# Editing a minibinder against archaeal ribosomal protein S15

The binder covers a largely helical surface of the archaeal 30S ribosomal protein S15, where nonpolar side chains lie beside a pair of arginines.

Target sequence: MARWKTGKRPSKGRRPPAQPQKRIKKLNESRQVHFKYDLSRILSETDLEEGQKNSLTASLLVISTRRGIAEAKEYLKGKVEDGVIDESLYDKITSLLDRYSKWR

Starting binder: SELSPKEIIELFLEMIADSEDYDSAEYYYYYGVLFIESQLKAGKFKNEEEAIEAKKKLFEKLEEVKARQ

A model of the two together, with the target as the first chain:
């Protein structure tokens, strides 16, 4: 894959789109253990059932690893819309996904 | 684009199939089953038989991993 050379760039006061990108941000597989640990701590503060917490964790792992962070965030947004999680939890988890992600 | 429950189940199948060891495959199998059960309770399956079939697919994939160990 050809390497994208510009670090970033806004065009009209925003980031430049400047290039074809084949990279998709995904969860960094070498950091999955830490991601799971931190996610478990976040979920421990919720009233979700253990099965729901574990299912959410595994689902986020498979989606973010096999598809991407954007798809994992869409999945979480659906959970907010369904009333399963609130906006605060959404924000915490999406921040965690961003923290443990990388370009692939 | 929002992933459907069926598409997420396919991701679980992929993770099981691509697991380097049985312990990892078993992890994704177990939580794939929990995901299916949570979706059934949420009314995301047409009927209980569809959820049973999805769980069977996950189990069959786990057995394939076990067999190649």
């Amino acid at each position: 894959m050809a390497r994208w050379k510009t670090g970033k760039r806004p065009s009209k006061g925003r980031r430049p789109p400047a290039q074809p990108q084949k990279r998709i941000k995904k969860l960094n597989e070498s950091r999955q253990v830490h991601f799971k640990y931190d996610l478990s701590r976040i979920l421990s503060e919720t009233d979700l059932e253990e099965g729901q917490k574990n299912s959410l964790t595994a689902s986020l792992l498979v989606i973010s690893t096999r598809r991407g962070i954007a798809e994992a965030k869409e999945y979480l947004k659906g959970k907010v819309e369904d009333g399963v999680i609130d906006e605060s939890l959404y924000d915490k988890i999406t921040s965690l996904l961003d923290r443990y992600s990388k370009w692939r | 684009s929002e992933l459907s429950p069926k598409e997420i189940i396919e991701l679980f199948l992929e993770m099981i199939a691509d697991s380097e060891d049985y312990d990892s495959a078993e992890y994704y199998y177990y939580y794939g089953v929990l995901f299916i059960e949570s979706q059934l309770k949420a009314g995301k399956f047409k009927n209980e038989e569809e959820a049973i079939e999805a769980k069977k697919k996950l189990f069959e994939k786990l057995e394939e991993v076990k067999a190649r160990q």

Initially, binder helix 1 lays Ile8, Leu11, Phe12 and Met15 across the patch around target Ala58, Val62 and Ile63. Its Glu14 forms salt bridges with target Arg66 and Arg67, and its Asp18 with Arg66. Helix 2 contributes Tyr28 and Tyr31. All structures and binding outcomes here come from computation, not measurement.

## Round 1: Ser24→Lys

Q: Is predicted binding better after Ser24→Lys?

A: Better, yes, and this becomes the current lead. On helix 2, serine has no stable partner, whereas lysine brushes target Glu29 and Gln32, possibly drawn by the glutamate's charge. The binder also shifts, moving its Tyr31 from target Asn54 to Lys36 and Leu61, so the benefit may be indirect.

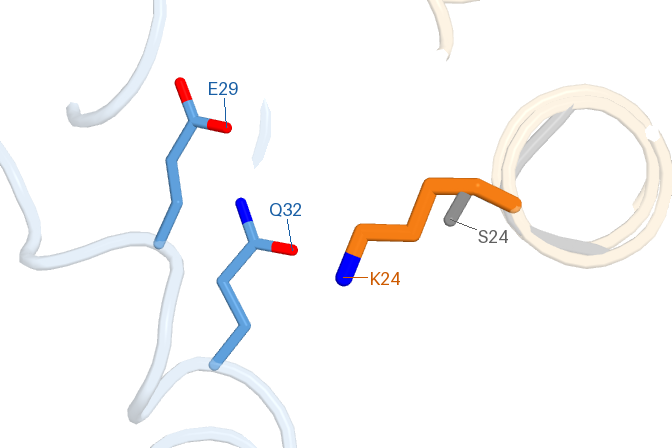
Ser24→Lys near target Glu29 and Gln32, with the old binder laid onto the new pose (old side chain gray, new orange, target residues blue). In every panel, a dashed line is a polar contact in that particular model; a bond that most other predictions lack is treated as absent in the text.

## Round 2: Leu34→Gln

Q: Does Leu34→Gln improve predicted binding?

A: No, it makes it worse. Leucine on helix 2 rests against target Asn54, which glutamine only grazes. Although asparagine is polar, it may serve here mainly as a packing surface.

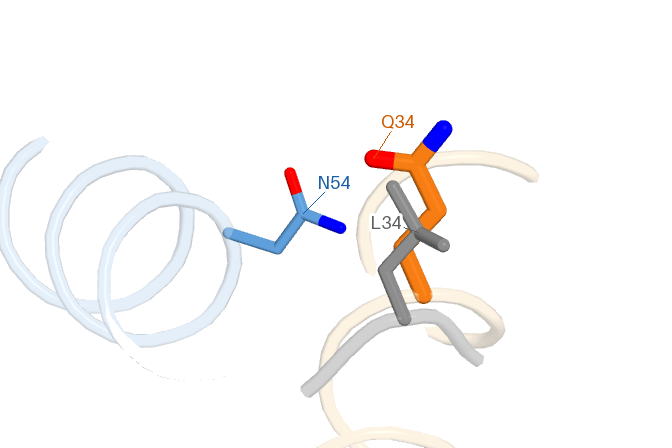
Leu34→Gln beside target Asn54.

## Round 3: Leu34→Lys

Q: How would Leu34→Lys change the modelled interaction?

A: It would weaken it. Lysine also scarcely reaches target Asn54, and binder Tyr31 leaves target Ala58 and Leu61. Flexible polar chains seem poor substitutes for leucine's branched, nonpolar shape.

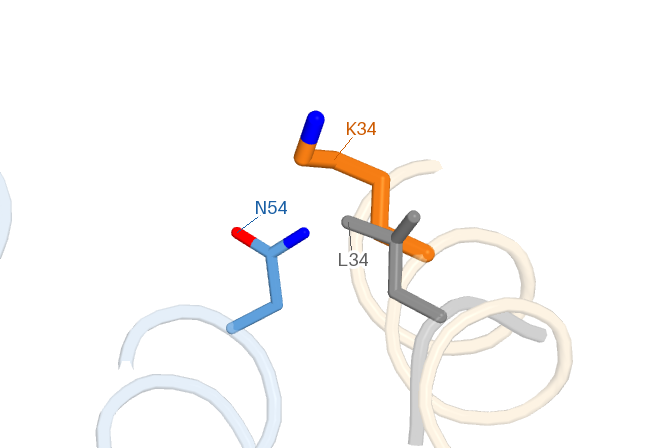
Leu34→Lys beside target Asn54.

## Round 4: Phe12→Arg

Q: Would I regret ordering Phe12→Arg?

A: Probably; predicted binding gets worse. Arginine keeps the contacts with target Ala58 and Val62 and adds a hydrogen bond to Ser59. However, the binder shifts, and its Tyr31 and Leu34 lose packing, which may outweigh the new bond.

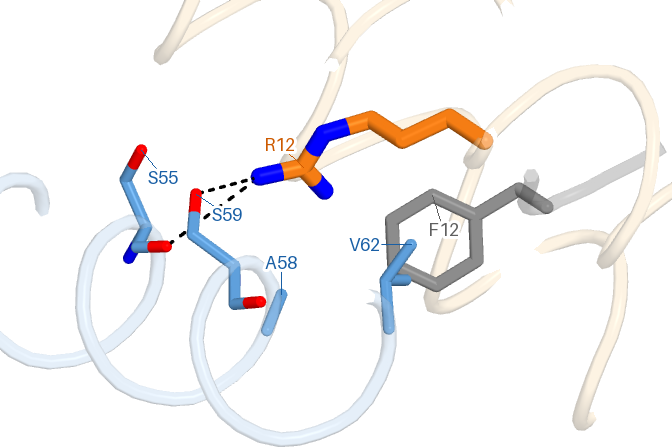
Phe12→Arg among target Ser55, Ala58, Ser59 and Val62.

## Round 5: Glu2→Asp + Tyr31→Arg + Leu34→Met

Q: Where does this variant land relative to the current lead?

A: Far below it in predicted binding. Binder loop residue 2 trades a hydrogen bond to the backbone of target Gly78 for a place near the like-charged Asp82. Binder Arg31 makes only glancing contacts, where tyrosine covers target Lys36, Ala58 and Leu61. Methionine still meets target Asn54. Lost packing and repulsion are plausible causes, but neither is isolated.

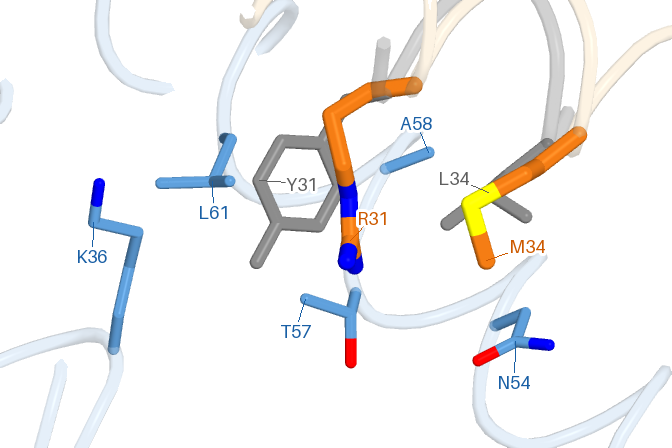
Tyr31→Arg + Leu34→Met with target Lys36, Asn54, Ala58 and Leu61.

## Round 6: Leu11→Ile + Phe12→Asn + Glu14→Asn

Q: Is predicted binding better after these helix 1 edits, or not?

A: It is far worse. The original residues cover target Ala58, Val62, Ile63 and Arg67 and form a salt bridge with Arg66. The variant cannot be placed reliably, so its contacts are unknown, and no single edit can be blamed.

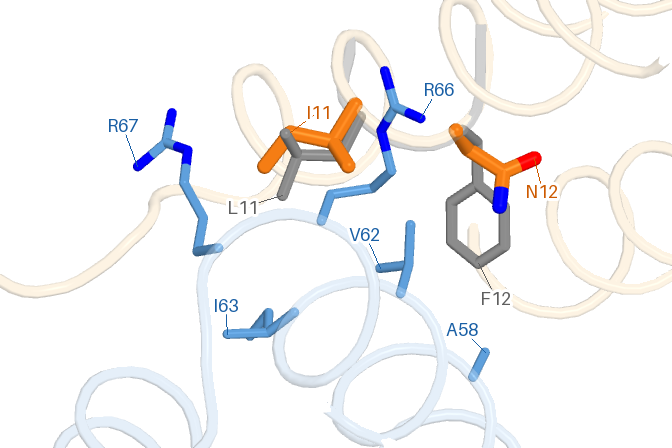
Leu11→Ile + Phe12→Asn laid onto the earlier design's pose, with target Ala58, Val62, Ile63, Arg66 and Arg67.

## Round 7: Lys24→Val

Q: Does Lys24→Val improve computed binding?

A: No, it worsens it. Short, uncharged valine loses lysine's light contact with target Glu29 and Gln32. The pose moves, and binder Ser38 and Gln39 leave target Ser55. This supports the idea that lysine helps position helix 2.

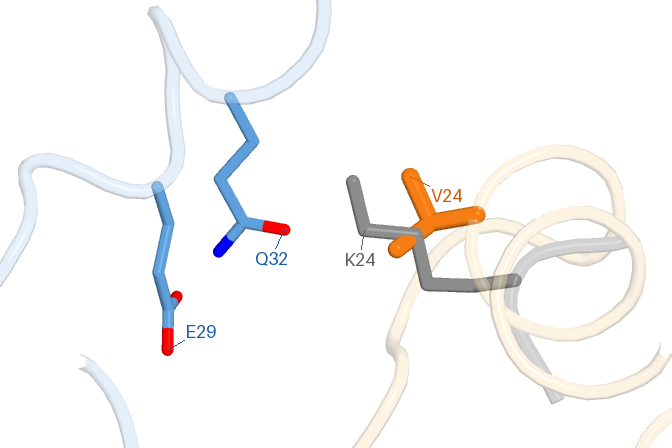
Lys24→Val near target Glu29 and Gln32.

## Round 8: Gln39→Ser

Q: How would Gln39→Ser change the interaction?

A: It is predicted to weaken it. Glutamine on helix 2 hydrogen-bonds to target Ser55. Serine makes no lasting contact, probably because it is too short to span the gap.

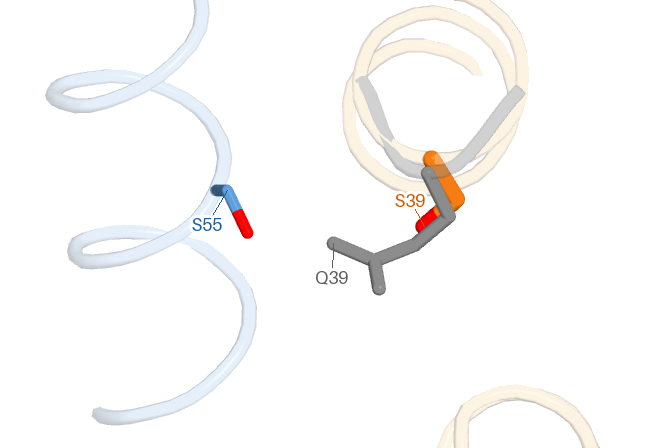
Gln39→Ser near target Ser55.

## Round 9: Phe12→His

Q: Is Phe12→His an edit I'd regret?

A: No, predicted binding improves greatly, and the edit joins Lys24 in the current lead. Like phenylalanine, histidine sits against target Ala58 and Val62. Binder Ile8 now reaches target Ser59, and binder Phe35 meets target Ser55 and Ala58. A smaller ring may preserve local packing while letting its neighbours settle closer.

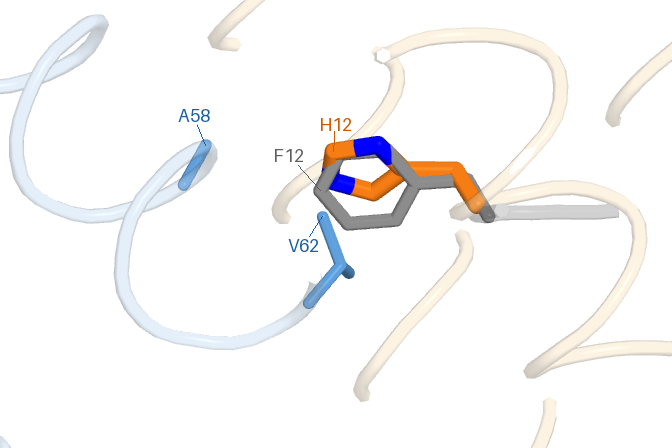
Phe12→His beside target Ala58 and Val62.

## Round 10: Met15→Phe

Q: Where does Met15→Phe land relative to the current lead?

A: Far below it, by prediction. Methionine lies along target Val62, Thr65 and Arg66, while the variant has no dependable pose. A rigid, bulky ring may not fit where a flexible chain does.

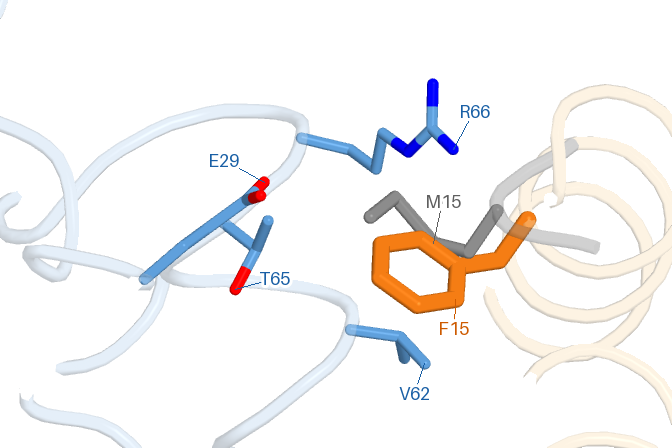
Met15→Phe with target Glu29, Val62, Thr65 and Arg66.

## Round 11: Tyr28→Ala

Q: Is modelled binding better after Tyr28→Ala?

A: Not better; it is about the same, so the current lead keeps tyrosine. Alanine loses the hydrogen bond to target Gln32, while binder Glu14 gains a salt bridge to target Arg67. The tyrosine's bond may be dispensable, or its loss offset.

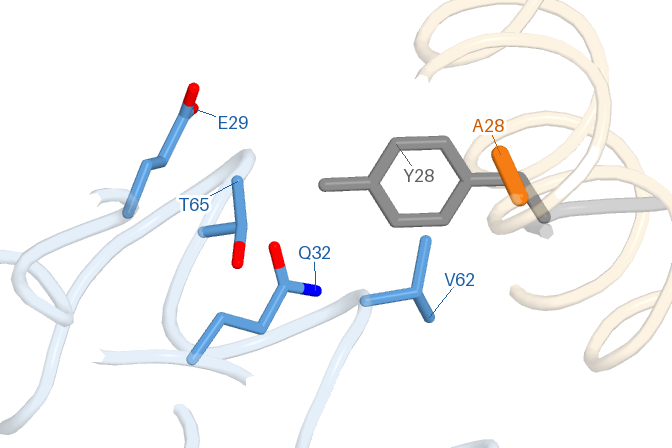
Tyr28→Ala with target Glu29, Gln32, Val62 and Thr65.

## Round 12: Tyr31→Asp

Q: Does Tyr31→Asp improve predicted binding?

A: No, it makes it much worse. Tyrosine spreads over target Lys36, Thr57, Ala58 and Leu61, whereas aspartate offers only a salt bridge to Lys36. That charge pair apparently cannot replace a broad aromatic surface.

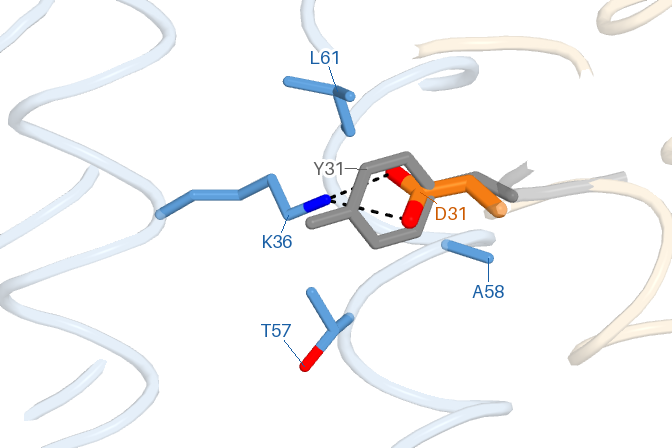
Tyr31→Asp among target Lys36, Thr57, Ala58 and Leu61.

## Round 13: Leu11→His

Q: How would Leu11→His change the computed interaction?

A: It would weaken it sharply. Leucine nestles against target Val62, Ile63, Arg66 and Arg67; with histidine, no trustworthy pose emerges. A polar ring probably suits this aliphatic patch poorly, despite its success at the next binder position.

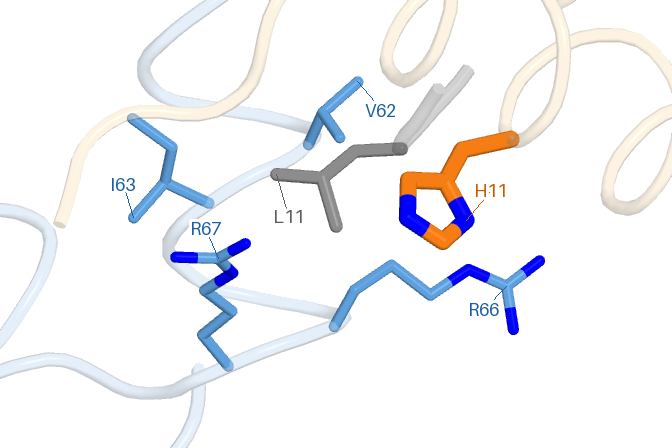
Leu11→His with target Val62, Ile63, Arg66 and Arg67.

## Round 14: Tyr28→Glu

Q: Would I regret ordering Tyr28→Glu?

A: Probably; expected binding gets far worse. The hydrogen bond to target Gln32 disappears, and binder Ile8 and Phe35 lose packing. Alanine drops the same bond harmlessly, so glutamate itself looks responsible, perhaps through repulsion from target Glu29.

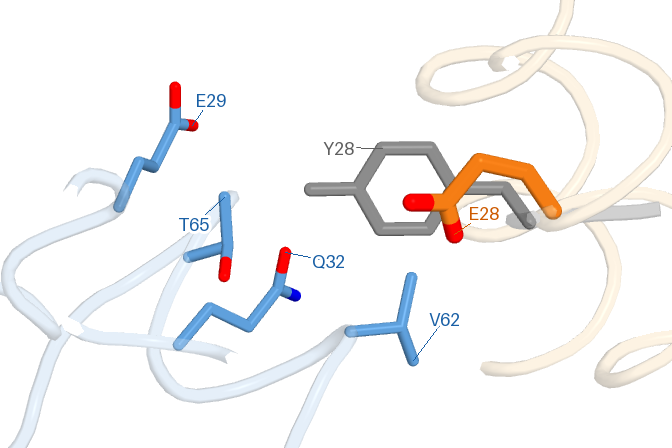
Tyr28→Glu with target Glu29, Gln32, Val62 and Thr65.

## Round 15: Phe35→Trp

Q: Where does Phe35→Trp land against the current lead?

A: Far below it in predicted binding. On helix 2, tryptophan keeps the contacts with target Ser55 and Ala58 and adds Ser59, which binder Ile8 loses. Crowding is possible, but the contacts do not explain so large a drop.

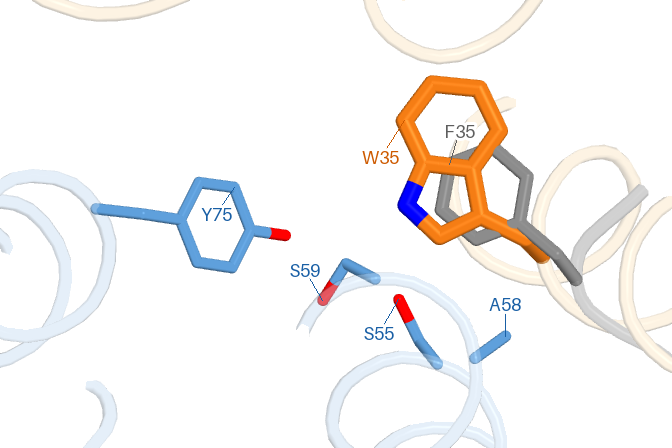
Phe35→Trp with target Ser55, Ala58, Ser59 and Tyr75.

## Round 16: Leu11→Ile + Tyr28→Met + Tyr31→Thr

Q: Is predicted binding better after these edits, or not?

A: It is much worse. Isoleucine loses leucine's contact with target Ile63, and methionine swaps the bond to target Gln32 for contact with Leu61. Of binder Tyr31's partners, threonine retains only target Ala58. Losing that ring fits round 12, though any of the edits could contribute.

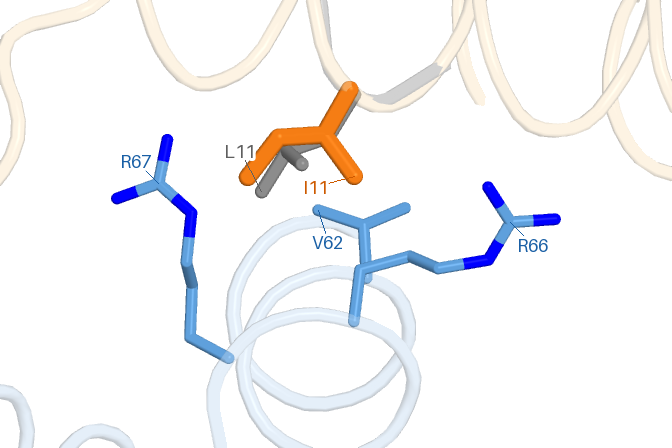
Leu11→Ile with target Val62, Arg66 and Arg67, the old binder laid onto the new pose.

## Round 17: Glu2→Asn + Met15→Ala + Ala42→Leu

Q: Does this combination improve predicted binding?

A: Yes, and all three edits are kept. Asparagine removes a negative charge near target Asp82 and rests on Tyr75. Leucine on helix 2 reaches target Gly51 and Gln52, where alanine has no stable contact. Binder Ala15 gives up target Val62 and Thr65 but keeps Arg66. Less repulsion and added packing may explain the gain, but the edits' shares cannot be separated.

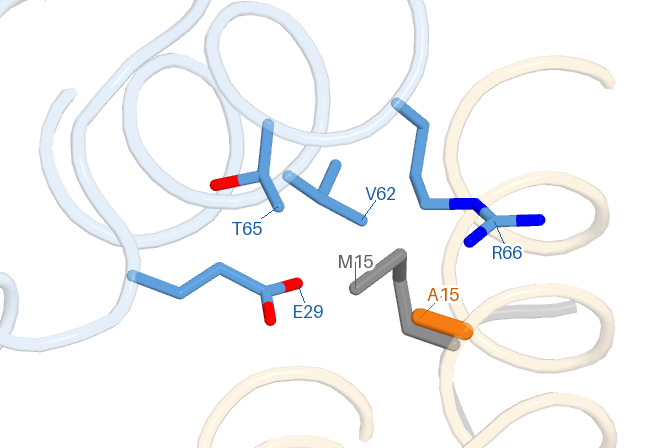
Met15→Ala with target Glu29, Val62, Thr65 and Arg66.

## Glu2→Asn + Phe12→His + Met15→Ala + Ser24→Lys + Ala42→Leu

The best design overall carries these five edits and is predicted to bind far better than the start.

Final binder: SNLSPKEIIELHLEAIADSEDYDKAEYYYYYGVLFIESQLKLGKFKNEEEAIEAKKKLFEKLEEVKARQ

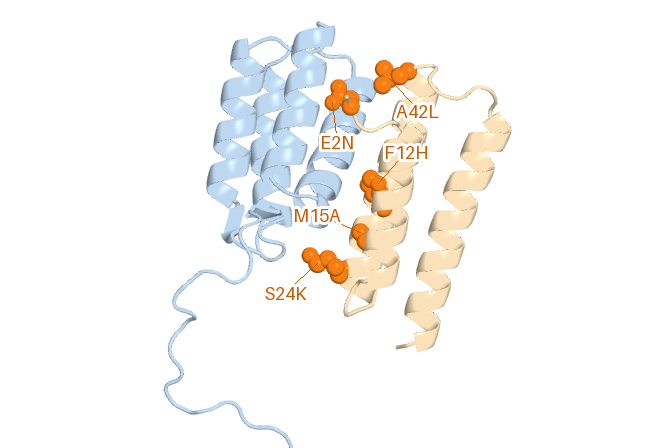
The final complex, with the target pale blue, the binder pale orange and side chains that differ from the start as orange spheres.

## What this target wants

On binder helix 1, the predictions favor aliphatic Leu11 against target Val62 and Ile63, and the compact ring of His12 against target Ala58 and Val62. Binder Ile8 adds packing, and acidic Glu14 and Asp18 pair with target Arg66, though none of these three is tested alone.

On helix 2, they favor aromatic Tyr31 and Phe35 around target Ala58, nonpolar Leu34 on target Asn54, and long polar chains at binder Lys24 and Gln39, reaching target Gln32 and Ser55 respectively. Binder Asn2, Ala15 and Leu42 are supported only as a set.

In the binder, the predictions argue against extra bulk at 15 and 35, acids at 28 and 31, histidine at 11, arginine at 12, flexible polar chains at 34, and short ones at 24 and 39. They also disfavor buying a new hydrogen bond or salt bridge at the cost of existing packing.